The binder, an antibody Fv, covers a largely helical surface on a DUF1801 domain-containing protein from Serratia. Small hydrophobic side chains lie among glutamines and charged residues there, and adjoining loops offer polar side chains and backbone groups for hydrogen bonding. All structures and changes in binding described here are computed, and none has been checked by experiment.

Target sequence: MVQQVRRIAAACGNGVTESVKYGGIMFAHSQFFCGVFAYRHHVTVEFGHGYRLADSHNQLEGSGQYRRHIKLHSPAEVKSKHLADYIQQAYALTTG

Starting design: VH: EVKLVESGGDLVKPGGSLKLSCAASGFTFSNSIMSWVRQTPDKRLEWVATIFPIFGTTYYPDSVKGRFTISRDNAKNTLYLQIDSLKSEDTAIYFCARVGYGIPLDYWGQGTSVTVSS VL: DIVMTQSPATLSVTPGDRVSLSCRASQTVNLNLHWYQQKSHESPRLLIKFASELASGIPSRFSGSGSGSDFTLSINSVEPEDVGVYYCQNTRSGPYTFGGGTKLEIK

Structure prediction before any mutation:
């Protein structure tokens, strides 16, 4: 699961960098746009500005004002939860 | 500078087909989420298609789903809209637009005019 | 579908006036509301993103406010070049619907 997320984030553009922080991997293009965190039974993808993402698939979770996340319990959920579309939107927030 | 130039608009009969093109320059097209938006004669704006760059995932409103097909050629920096089974309500100016800073459309082309008339 | 309702339909003003344009959503769109300006014979351009953030190159006389379902575009001191139609757009979820527009004109 983590490697699938890394491939998607890297595919967004040539300027995407990775750093290890807060027990996970943070992805940046001038600024951070998402992170991936592995737990015992799931992987969480976090969006610091998740409130700005369109949620047409109703996959975003989180009760805070700004942050949203998507939990992945299997490799198949990367596709079935439309993770690539959310990550591409988050990357686009860094281009403006 | 960002440029989007649409072409392929024409006068067509109901039931006909048309393929619109949008030539893009001044930005990395292959990394960009792209959309088509149309403006009907009464000046209303209507989103009609979006395409994502990595897997080519596409989204449409129900009003055009099954008749419209958005596609892209990253090697040619070109966005397309195939319009099939044309109806009179498809008469509009069709704009190519870039999605920047989330979903909002930060750059728009000049538009290409489609008229569906018997 | 989220219906976006703009008012007034037409607003006639004198240069220098402060004006406010209303946009209401049929259900919450949080901050996923954007404003566009379309001048005569031109394509739309982005003015305000995410309710209140000025787009690149937009004069500071433009401002946006609101959240949830009630939003306002304000022009602090209208200039003759501001004549055109102003549209709001929902991007909370698809379809990404536009309002019907408010036409701004000079008396």

Binder residues are marked HC (heavy chain) or LC (light chain), and unmarked residues belong to the target. Numbering is sequential along each chain and follows no antibody scheme.

In the starting model, the HC loops cover Asp85, Gln88, Gln89 and Leu93 and reach across to Ile8, Ala11 and Cys12. The LC loops meet the stretch from Tyr51 to Ser56.

## Mutant 1: HC I54G and HC Y101T

With HC I54G and HC Y101T, computed binding goes down sharply from the starting design. HC Ile54 in CDR-H2 originally rests against Ala11, Cys12 and Gln88, while HC Tyr101 in CDR-H3 hydrogen-bonds to Arg52 and contacts Leu93 and Gly96. Both swaps remove packing surface, but the mutant cannot be placed reliably on the target and their effects cannot be separated.

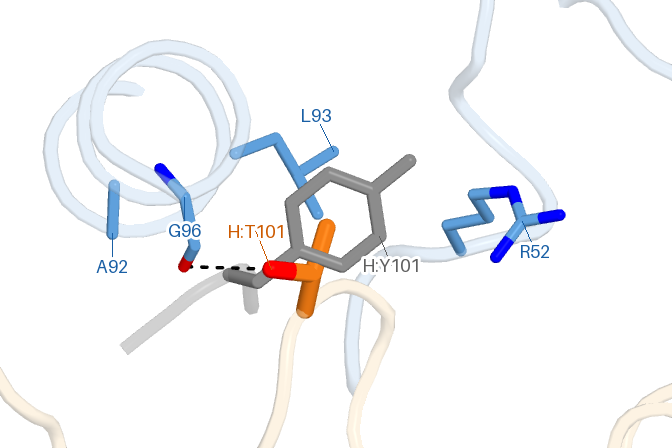
HC Y101T, with the old side chain in gray, the new one in orange and target Arg52, Ala92, Leu93 and Gly96 in blue. Only one of the repeated predictions is pictured each time, with dashes for its possible hydrogen bonds; only those that persist from model to model count as bonds in the text.

## Mutant 2: HC F52H and HC I54V

Pairing HC F52H with HC I54V makes the modelled interface deteriorate severely. The ring of HC Phe52 in CDR-H2 lies across Asp85, Gln88 and Gln89. Histidine is more polar and valine is shorter than isoleucine, so the pair may loosen packing around Gln88, although no dependable structure is available to show this.

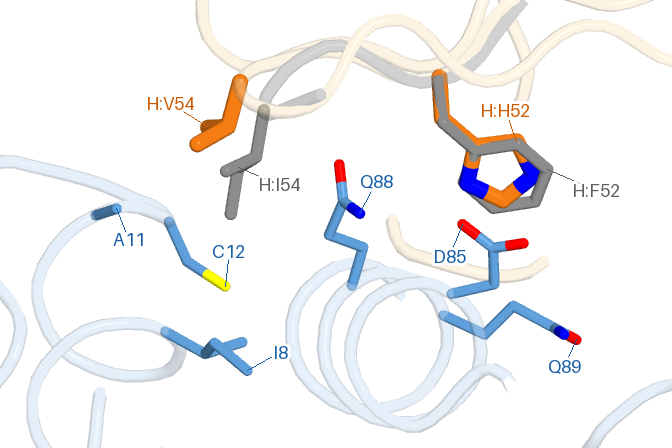
HC F52H and HC I54V, laid onto the earlier design's pose, near target Ala11, Cys12, Asp85, Gln88 and Gln89.

## Mutant 3: HC S32Y

HC S32Y alone sends computed binding far down. HC Ser32 in CDR-H1 has no consistent contact with the target, and the mutant's placement is uncertain, so contacts do not explain the loss. A bulky ring may disturb the loop itself.

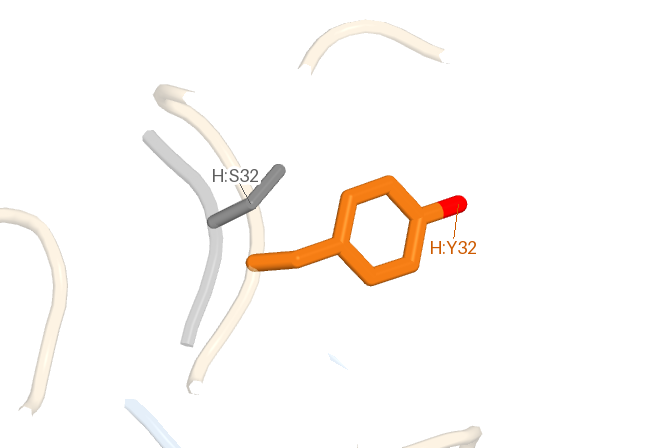
HC S32Y, with no target residue near enough to be drawn.

## Mutant 4: HC T57H and LC E53Y

When HC T57H accompanies LC E53Y, the modelled interface deteriorates greatly. HC Thr57 in CDR-H2 sits against Asp85, and LC Glu53 in CDR-L2 forms a salt bridge with Arg52. Tyrosine cannot supply that negative charge, and histidine may crowd Asp85. Either could matter, as the new contacts are unresolved.

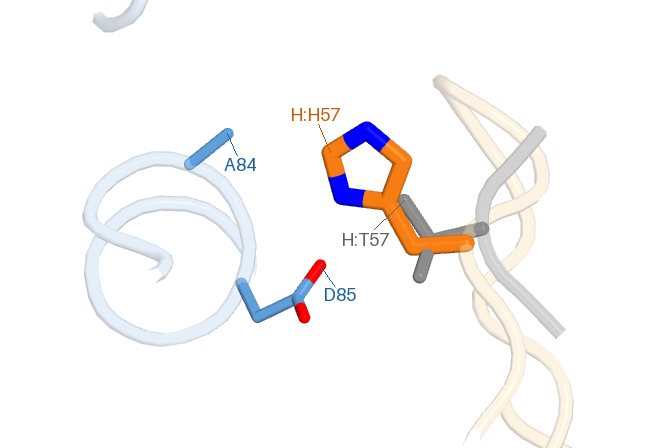
HC T57H beside target Ala84 and Asp85.

## Mutant 5: LC S93T

After LC S93T, computed binding goes down steeply. LC Ser93 in CDR-L3 only grazes Asp55 and Ser56, and threonine does the same while also brushing Asn58. Elsewhere, LC Phe50 loses its packing against Leu93. These modest changes do not readily account for so large a drop.

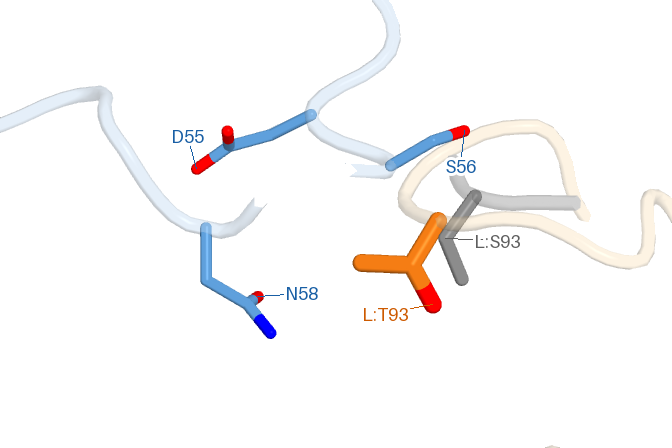
LC S93T near target Asp55, Ser56 and Asn58.

## Mutant 6: LC F50A

The swap LC F50A causes a large deterioration of the modelled interface. LC Phe50 in CDR-L2 lies against Arg52 and Leu93, and with alanine no binding orientation is predicted with confidence. An aromatic ring can cover both a leucine and the long side chain of an arginine, which a methyl group probably cannot reach.

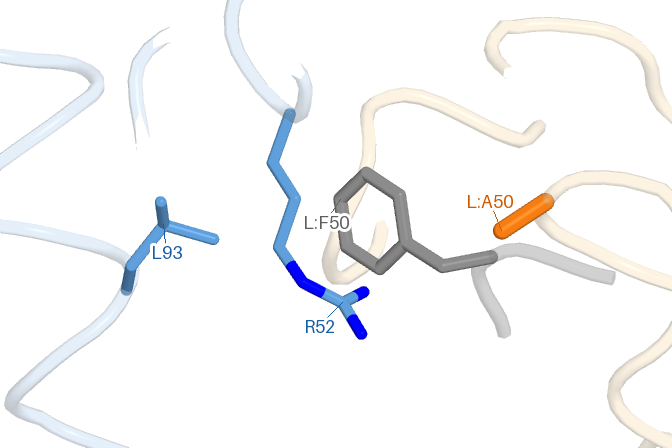
LC F50A with target Arg52 and Leu93.

## Mutant 7: HC I33R

With HC I33R, computed binding falls a long way. HC Ile33 in CDR-H1 packs against Gln88 and Gln89, whose methylene groups can accept a hydrophobic partner. Arginine may be too long, or its charge too costly to bury, though the model leaves its position undetermined.

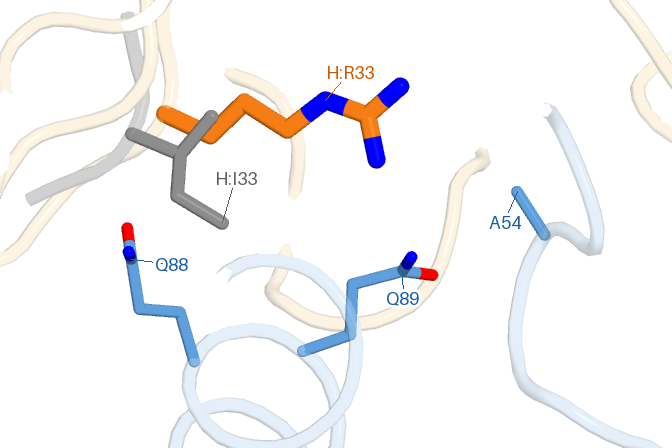
HC I33R near target Ala54, Gln88 and Gln89.

## Mutant 8: HC G102Y

HC G102Y leaves the modelled interface much poorer. HC Gly102 in CDR-H3 makes only glancing contact with Gln89, Ala92 and Leu93. The mutant yields no reliable complex, and tyrosine may either exceed the available space or disfavor a backbone shape that glycine allows.

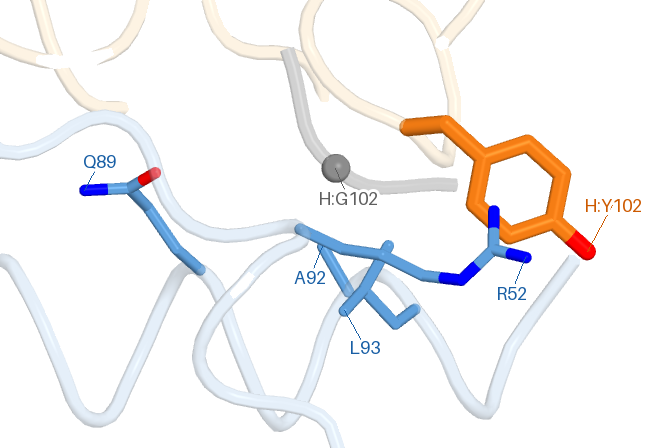
HC G102Y among target Arg52, Gln89, Ala92 and Leu93.

## Mutant 9: HC G102Y and LC F50A

Combining HC G102Y with LC F50A also drives computed binding far down. Both positions border Leu93, but adding a ring at one evidently does not compensate for removing a ring from the other. As with each single swap, the binding geometry is uncertain.

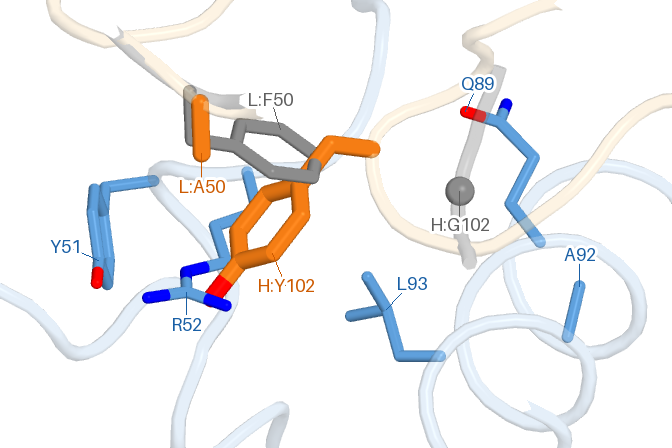
HC G102Y and LC F50A, laid onto the earlier design's pose, with target Tyr51, Arg52, Gln89, Ala92 and Leu93.

## Mutant 10: HC I54V and LC G94K

Under HC I54V and LC G94K, the modelled interface deteriorates markedly, leaving the starting design as the best design so far. Valine trims the side chain facing Ala11 and Cys12, while lysine adds bulk and charge where the backbone of LC Gly94 hydrogen-bonds to Ser56. No trustworthy structure emerges, and neither swap can be singled out.

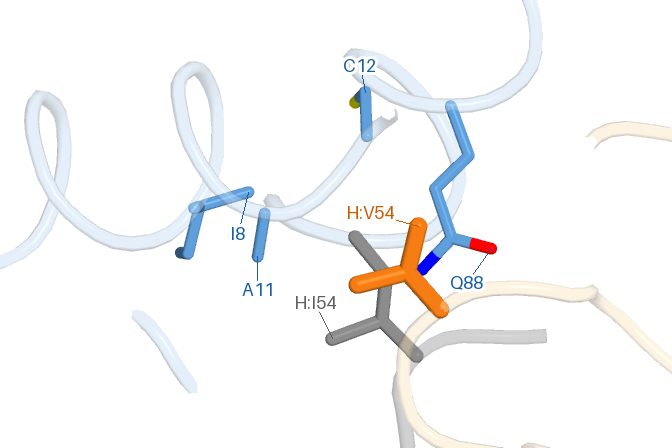
HC I54V near target Ile8, Ala11, Cys12 and Gln88.

## Mutant 11: LC G94I

With LC G94I, computed binding goes up, and this mutant becomes the best design so far. LC Ile94 in CDR-L3 keeps the backbone hydrogen bond to Ser56 and now packs against that residue, as does LC Ser93. The closer fit appears to outweigh several losses: LC Asn32 gives up its hydrogen bond to the Tyr51 backbone, and LC Tyr96 its contacts with Ala54 and Ser56.

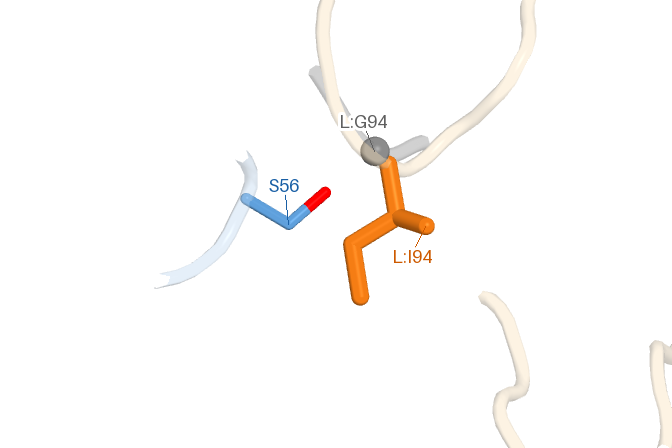
LC G94I beside target Ser56.

## Mutant 12: HC Y101S and LC L31E

Adding HC Y101S and LC L31E improves the modelled interface, and both are carried forward with LC G94I. In the preceding design, HC Tyr101 packs against Gly96 and hydrogen-bonds to the backbones of Ala92 and Gly96, whereas serine merely skims Ala92 and Leu93. LC Glu31 in CDR-L1 rests on Tyr51, as leucine did. The contacts do not explain the gain, which could come from either swap.

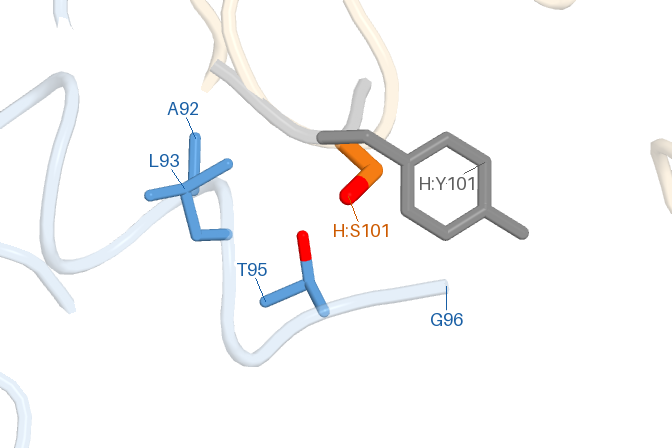
HC Y101S near target Ala92, Leu93, Thr95 and Gly96.

## Mutant 13: HC G102V and LC F50Y

HC G102V and LC F50Y together bring computed binding down from the best design so far, and neither is kept. HC Val102 packs against Leu53, Gln89 and Leu93, and LC Tyr50 retains the contacts with Arg52 and Leu93. HC Ser101 gains packing against Leu93, but HC Ile103 loses Gln89. The valine may displace its neighbor, or the added hydroxyl may be poorly accommodated.

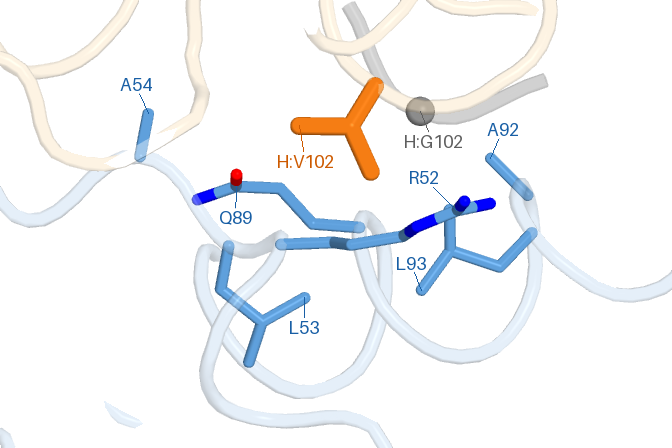
HC G102V among target Arg52, Leu53, Gln89, Ala92 and Leu93.

## Mutant 14: HC I54G and HC S101T

With HC I54G and HC S101T, the modelled interface deteriorates sharply, and both are dropped. HC Ile54 packs against Ile8, Ala11, Cys12 and Gln88 and bonds to Gln88 through its backbone, while glycine scarcely reaches Ala11. HC Phe52 and HC Thr57 also lose packing with Asp85, and HC Pro53 with Gln88. New contacts, including those of HC Thr101 with Leu93 and the Thr95 backbone, do not compensate. A loosened CDR-H2 is a plausible cause, though neither swap is tested alone.

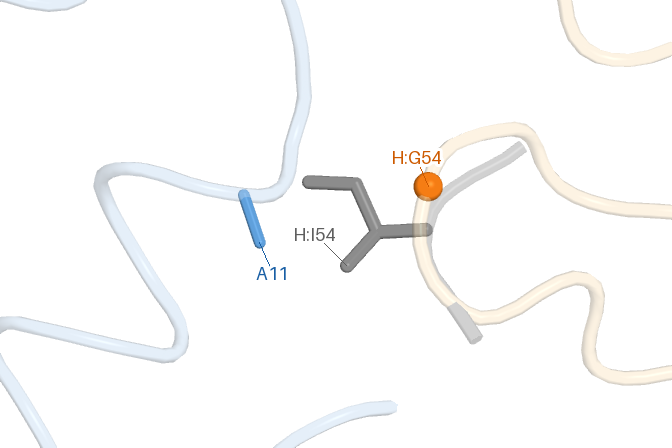
HC I54G near target Ala11, with the old binder laid onto the new pose.

## Mutant 15: HC P53Y and HC F55P

After HC P53Y and HC F55P, computed binding goes up, and both are kept. HC Pro53 packs only against Gln88, whereas tyrosine also lies against Cys12, hydrogen-bonds to its backbone and uses its own backbone to bond to Gln88. HC Pro55 retains little of the phenylalanine's contact with Ala84. Nearby, HC Asn31 gains packing with Cys12, HC Ile33 with Gln88, and HC Thr57 a hydrogen bond to Asp85, while HC Ile54 loses Ile8. The pair seems to reseat CDR-H2, but the individual contributions are unknown.

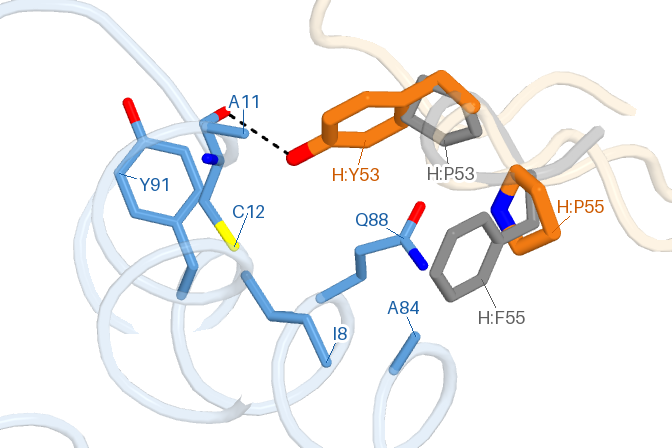
HC P53Y and HC F55P with target Ile8, Ala11, Cys12, Ala84, Gln88 and Tyr91.

## The resulting design

Mutant 15 is the best design overall, carrying HC P53Y, HC F55P, HC Y101S, LC L31E and LC G94I. Its interface is modelled with confidence, and its computed binding is far above that of the starting design.

Final design: VH: EVKLVESGGDLVKPGGSLKLSCAASGFTFSNSIMSWVRQTPDKRLEWVATIFYIPGTTYYPDSVKGRFTISRDNAKNTLYLQIDSLKSEDTAIYFCARVGSGIPLDYWGQGTSVTVSS VL: DIVMTQSPATLSVTPGDRVSLSCRASQTVNENLHWYQQKSHESPRLLIKFASELASGIPSRFSGSGSGSDFTLSINSVEPEDVGVYYCQNTRSIPYTFGGGTKLEIK

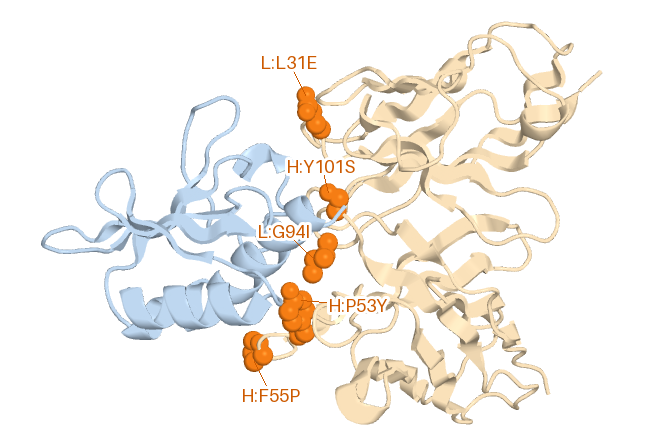
The whole final complex, with the target in pale blue, the binder in pale orange and side chains that differ from the start as orange spheres.

## What the predictions favor

The predictions favor aromatic and branched hydrophobic side chains around Gln88 and Gln89, supplied by HC Ile33, HC Phe52, HC Tyr53, HC Ile54 and HC Ile103, with packing extended to Ala11 and Cys12. Hydroxyl-bearing HC Thr57 and HC Tyr59 suit Asp85. Arg52 is served by a ring at LC position 50, which also covers Leu93, and an acid at LC position 53. The Asp55–Ser56 loop takes backbone hydrogen bonds from CDR-L3 and packing from LC Ile94, the only gain traced to a single swap. Large rings appear dispensable at HC positions 55 and 101, at least alongside their partner swaps.

Single swaps argue against tyrosine at HC positions 32 and 102, arginine at HC position 33, alanine at LC position 50 and threonine at LC position 93. Shortening HC Ile54 also looks best avoided, since every mutant that does so has much lower computed binding, although each carries a second swap.